The target was a DUF1330 domain-containing protein from Rhodobacterales.

Target sequence: MKKETKMSVLVFALTTPNPNDIEALNIYIGTTKPLLEEVGAEIIQGFEISQTIVGEALPDVVTIVRYPDRAAVDRVFESTEYHALRSIRERAFLKYQIGLVLEQPSQTELNSQPPA

Starting nanobody, numbered sequentially along the chain: QVQLVESGGGVVQPGRSLRLSCAASGFTYVPYEMGWYRQAPGKQRELVARIHIIWGKTNYADSVKGRFTISRDNSKNTMYLQMNSLKPEDTAVYYCAASGRRMGGPPIVHWGQGTQVTVSS

Co-folded model of the target and the binder:
Amino acid sequence: MKKETKMSVLVFALTTPNPNDIEALNIYIGTTKPLLEEVGAEIIQGFEISQTIVGEALPDVVTIVRYPDRAAVDRVFESTEYHALRSIRERAFLKYQIGLVLEQPSQTELNSQPPA
Amino acid sequence: QVQLVESGGGVVQPGRSLRLSCAASGFTYVPYEMGWYRQAPGKQRELVARIHIIWGKTNYADSVKGRFTISRDNSKNTMYLQMNSLKPEDTAVYYCAASGRRMGGPPIVHWGQGTQVTVSS
């Protein structure tokens, strides 16, 4: 019997909302929240960046979302609903970047091996 | 110009419910946190509930947990406070507030005019 370690997938968003178009931001949030919920994704942490200490200016907001698996990520970002948001997203954000976090097994998973 | 307009206050008997609304407009900054505060006669203004507009994270005063719910309707630019199981000690003027910052600047807070909630038998 084959067993694989099934791991949730973390996605981070680096965004600077447009202060001159709060309406677009609200539409974006209201549309994407159901998409995340449909696939079981959960915002697990967020940060407002106060200052860039070193390097190029960081975006204002970091949001970390946990998806149950990679297929869930693809279902959101490849969906018709997400693609239809393009013009709203361009109005809502001055900076907008989405990345996948490299998967790492937990320490518990590192200390154990799956059954054969 | 930022405008926050509260509505839905009134006089109710203990145990009843009210729903407050806050219509918001005119921002030239991102109001990352919005919330409800209240002030009873002779008391300092206190936080009741707040919500982060990006993440949806909510915080409540201990005295209202389980009875009050803050929410936002993004399509109407409106924030709500659902107040259930009201008690005489909930009597106060309730204020809508929005807070955020411009990059590198001090915190920015705007307040509504307030709406009276009175709970009495």

All structures and binding outcomes here were computed, and none was measured.

## Variant 1: His52 and Ile54

Arginine in place of His52, with phenylalanine in place of Ile54, ranked worse than the starting reference. In CDR2, a salt bridge replaced the hydrogen bond to target Glu48, and Phe54 met a hydrophobic patch. Binder Pro31, Trp55 and Asn77 lost contacts, however, and neither swap could be blamed alone.

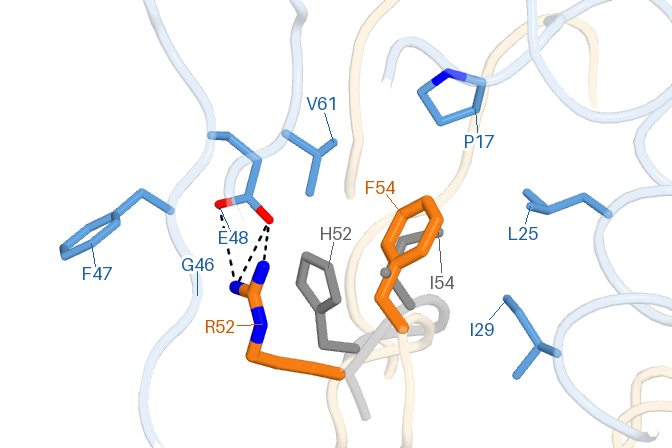
Arg52 and Phe54 (orange) replace histidine and isoleucine (gray) near target Pro17, Leu25, Ile29, Glu48 and Val61 (blue). Here and below, any dashes link polar atoms that lie close in one sampled model; the text counts only contacts that most of the models share.

## Variant 2: Gly56

Phenylalanine in place of Gly56 was predicted to boost binding and joined the reference. This CDR2 glycine had made no stable contact, whereas the ring lay against target Ile29, Lys33 and Ile43, probably burying exposed nonpolar surface.

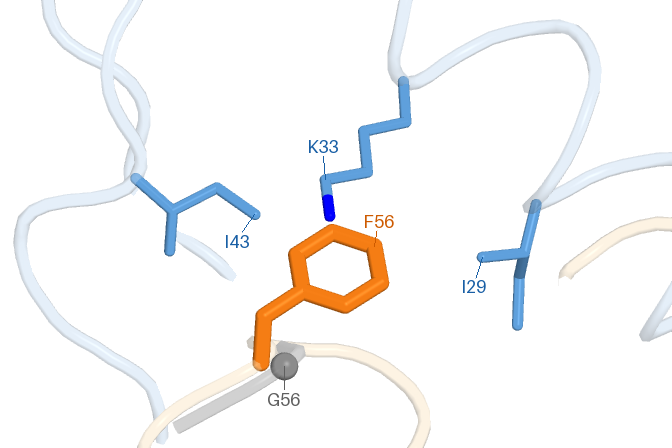
Phenylalanine replaces Gly56 beside target Ile29, Lys33 and Ile43.

## Variant 3: Ile54

Leucine in place of Ile54 left the ranking about level and was not kept. Like isoleucine, it touched target Val61, and it also reached Leu25 and Ile29, with no evident benefit.

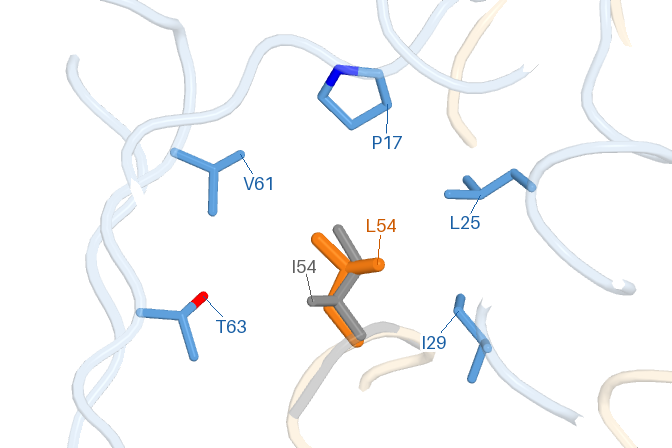
Leucine replaces Ile54 near target Leu25, Ile29 and Val61.

## Variant 4: Arg102

Tyrosine in place of Arg102 made little predicted difference, so arginine stayed. This previously unengaged CDR3 position now met target Pro19, while binder Met103 traded target Asp60 for Pro19 and Leu94. The two arrangements seemed roughly equivalent.

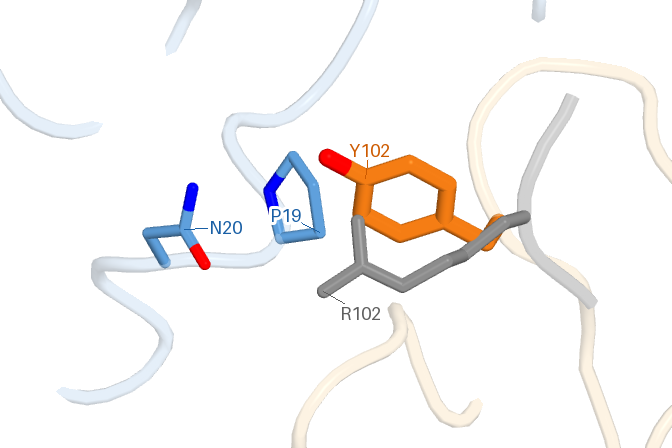
Tyrosine replaces Arg102 near target Pro19 and Asn20.

## Variant 5: Glu33

With lysine in place of Glu33, the nanobody was predicted to bind more tightly and became the reference. The CDR1 glutamate had no steady partner, but lysine formed a salt bridge with target Glu48. Removing a negative charge near that carboxylate may also have helped.

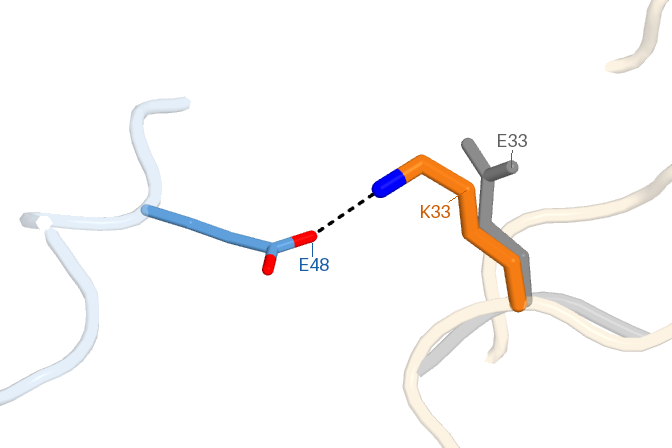
Lysine replaces binder Glu33 near target Glu48.

## Variant 6: Pro31

Isoleucine in place of Pro31 ranked far worse. Proline had rested on target Ile22; isoleucine found no lasting contact, and binder Ile54 lost its hold on target Val61. Proline's constrained backbone may have kept CDR1 in a shape that fitted the surface.

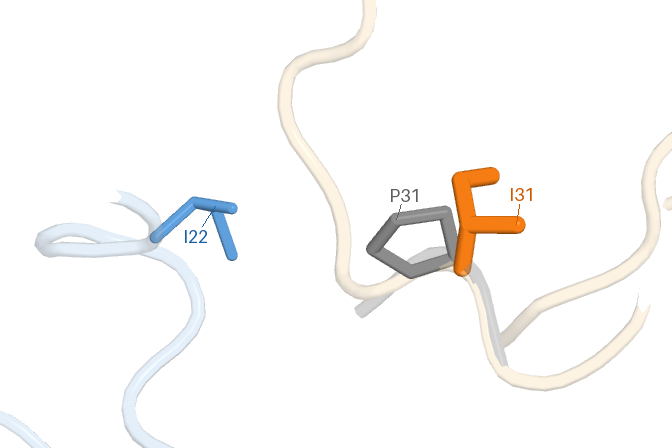
Isoleucine replaces Pro31 near target Ile22.

## Variant 7: Tyr29 and Trp55

Phenylalanine in place of both Tyr29 and Trp55 ranked better, and both swaps entered the reference. Either ring at binder position 29 only grazed target Pro19 and Ile22. In CDR2, Phe55 still covered target Gly46, Phe47, Val61 and Thr63, but gave up Ile43, Glu48 and the hydrogen bond to Thr63. Binder Arg102 picked up target Pro19. These contacts did not readily explain the gain, and neither swap was tested alone.

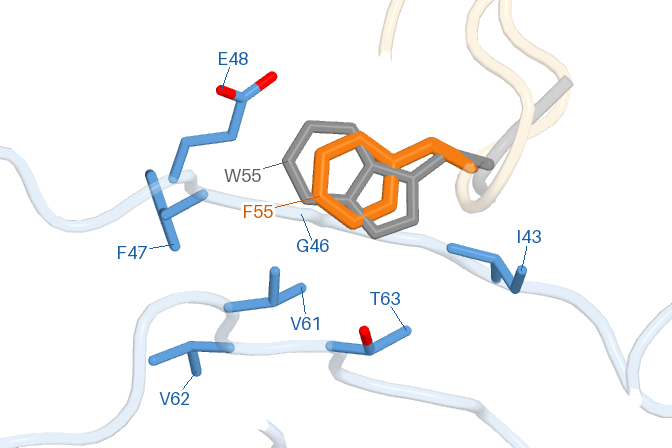
Phenylalanine replaces Trp55 near target Gly46, Phe47, Val61 and Thr63.

## Variant 8: Tyr32 and Ile54

Leucine in place of Tyr32, with phenylalanine in place of Ile54, made binding far less likely, by the model. The CDR1 tyrosine had spanned target Pro17, Glu48 and Val61; leucine retained only Glu48. Phe54 pressed into a patch that isoleucine had merely brushed and reached target Phe93, while binder Phe27 and Pro31 left target Ile22. Both Phe54 variants lost that Pro31 contact, suggesting the ring displaced CDR1, though each carried a second swap.

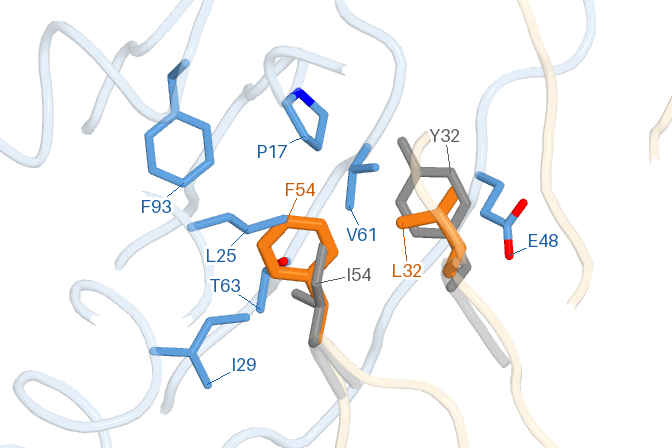
Leucine replaces Tyr32 and phenylalanine replaces Ile54 near target Pro17, Glu48, Val61 and Phe93.

## Variant 9: Val30

Threonine in place of Val30 ranked about the same and was set aside. It kept this CDR1 position against target Pro17 and Ile22 but lost Pro19. Its valine-like size and branching probably made the hydroxyl tolerable.

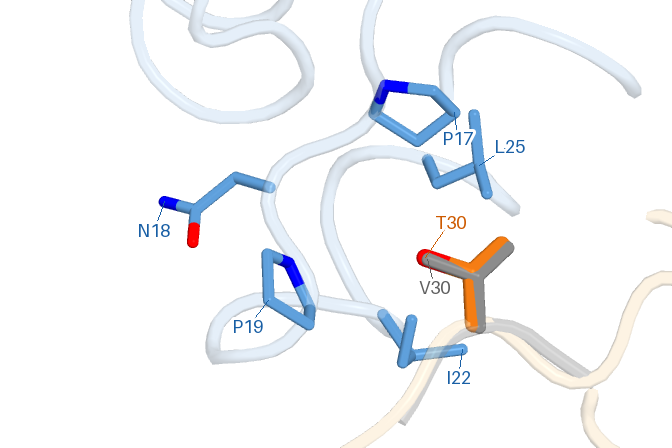
Threonine replaces Val30 near target Pro17, Pro19 and Ile22.

## Variant 10: Arg101

Methionine in place of Arg101 was predicted to diminish binding. It lay against target Glu48 and Asp60 but could not supply arginine's hydrogen bond to the Ile49 backbone. Its CDR3 neighbors also lost contacts, Arg102 with target Pro19 and Asn20, and Met103 with target Leu94, so arginine may have anchored the loop.

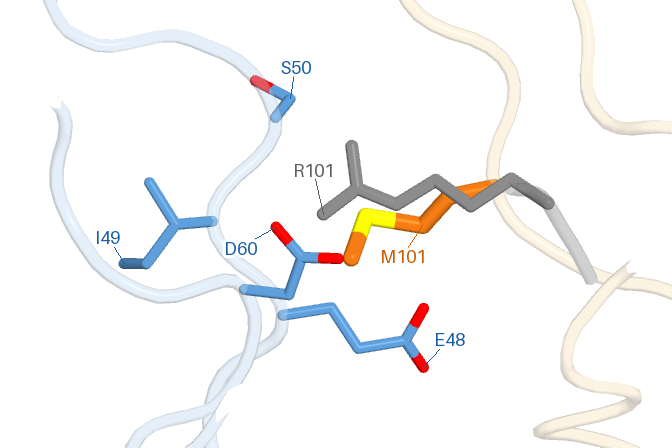
Methionine replaces Arg101 near target Glu48, Ile49 and Asp60.

## Variant 11: Phe56

Aspartate in place of Phe56 ranked worse. It formed a salt bridge with target Lys33, but surrendered the ring's contacts with Ile29 and Ile43 and sat close to target Glu37. Lost hydrophobic burial and charge repulsion plausibly outweighed the new ion pair.

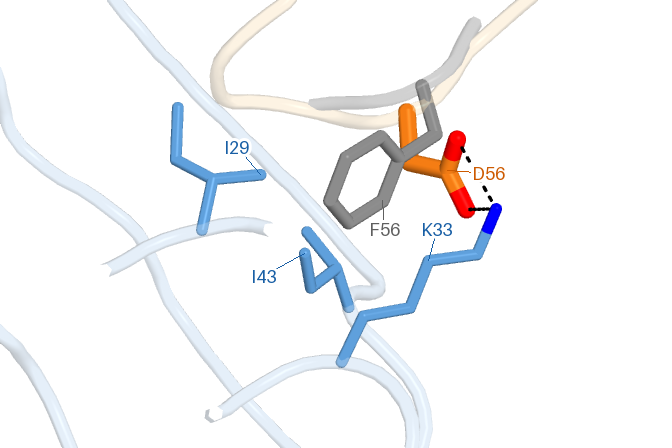
Aspartate replaces Phe56 near target Ile29, Lys33 and Ile43.

## Variant 12: Gly104

Asparagine in place of Gly104 left predicted binding essentially unchanged, and glycine stayed. The backbone hydrogen bond from this CDR3 position to target Asp60 disappeared with nothing to replace it, suggesting that it contributed little.

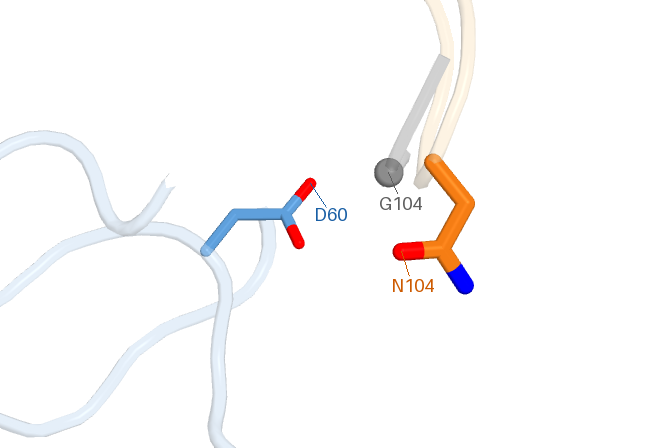
Asparagine replaces Gly104 near target Asp60.

## Variant 13: Val30

With tryptophan in place of Val30, the nanobody was predicted to bind far more weakly. The indole kept target Pro17 and Ile22 and exchanged Pro19 for Leu25 and Ile29. Despite new polar links to target Glu48, binder Pro31 lost target Ile22, and Tyr32 lost target Pro17 and Val61. The bulk probably pushed these neighbors out of position.

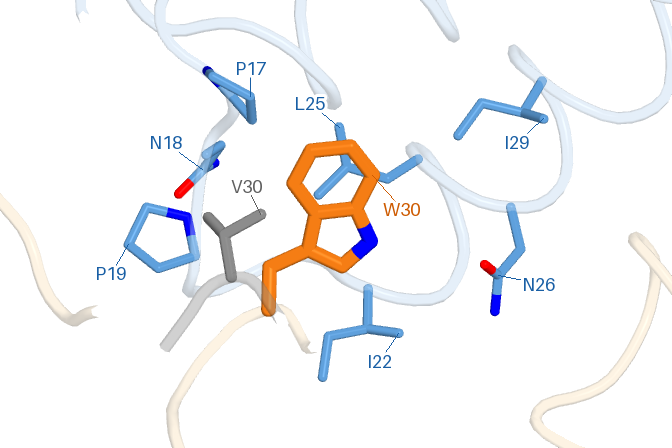
Tryptophan replaces Val30 near target Pro17, Ile22, Leu25 and Ile29.

## Variant 14: Val30

Leucine in place of Val30 ranked far worse. It touched the same target residues as threonine had, Pro17 and Ile22, but binder Tyr32 lost target Pro17, and Arg101 lost its bond to target Ile49. Even a modest increase in size, or a shifted branch point, seemed enough to disturb the fit.

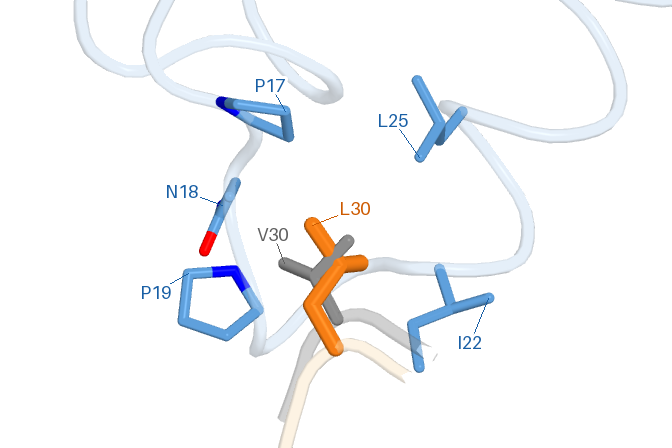
Leucine replaces Val30 near target Pro17, Pro19 and Ile22.

## Variant 15: Ile53

Phenylalanine in place of Ile53 was predicted to diminish binding sharply. The CDR2 isoleucine had only skimmed target Leu25 and Ile29, whereas the ring engaged both, along with Asn26. Binder Met103 lost target Leu94. Crowding against the helix was possible, but the contacts did not explain so large a drop.

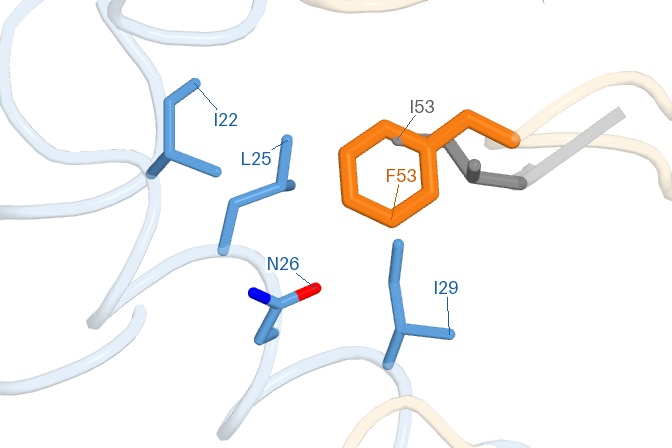
Phenylalanine replaces Ile53 near target Leu25, Asn26 and Ile29.

## Variant 16: Arg101

Leucine in place of Arg101 made binding less likely, by the model. The bond to the target's Ile49 backbone gave way to a glancing contact with Glu48, and binder Arg102 and Met103 lost the same partners as with methionine. Both results pointed to a need for a long hydrogen-bond donor.

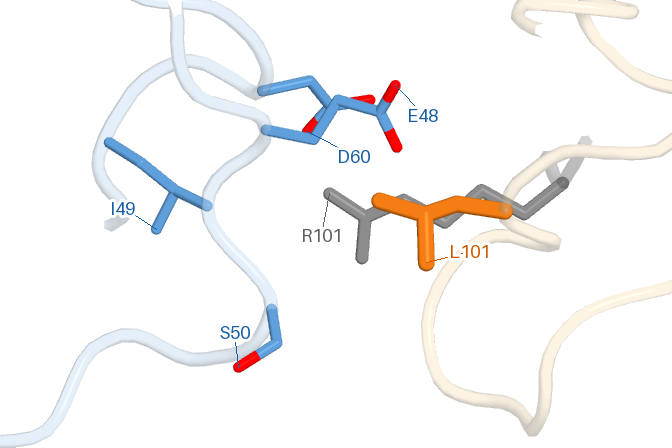
Leucine replaces Arg101 near target Glu48, Ile49 and Asp60.

## The final reference

Variant 7 was the best overall, ranking far better than the start, with a confidently predicted interface. It carried Phe29, Lys33, Phe55 and Phe56.

Final sequence: QVQLVESGGGVVQPGRSLRLSCAASGFTFVPYKMGWYRQAPGKQRELVARIHIIFFKTNYADSVKGRFTISRDNSKNTMYLQMNSLKPEDTAVYYCAASGRRMGGPPIVHWGQGTQVTVSS

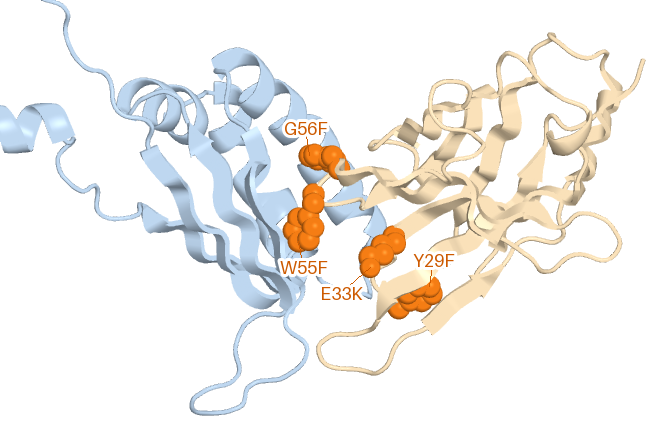
The final complex, with the target pale blue, the binder pale orange and side chains that differ from the start as orange spheres.

In CDR1, the predictions favored a close fit around target Pro17 and Ile22: a small, beta-branched residue at binder position 30, proline at 31 and probably tyrosine at 32. Lysine was preferred to glutamate at 33, although its salt bridge to target Glu48 did not persist in the final model.

In CDR2, they favored an aromatic ring at 56 against target Ile29 and Ile43. The best design also placed Phe55 over the target's strands and kept His52 bonded to target Glu48. In CDR3, arginine was preferred at 101, reaching the target's Ile49 backbone.

The predictions argued against more bulk at binder positions 30 and 53, and possibly 54, against aspartate at 56, and against nonpolar side chains at 101. Added contacts often brought no predicted benefit, especially when established ones were lost.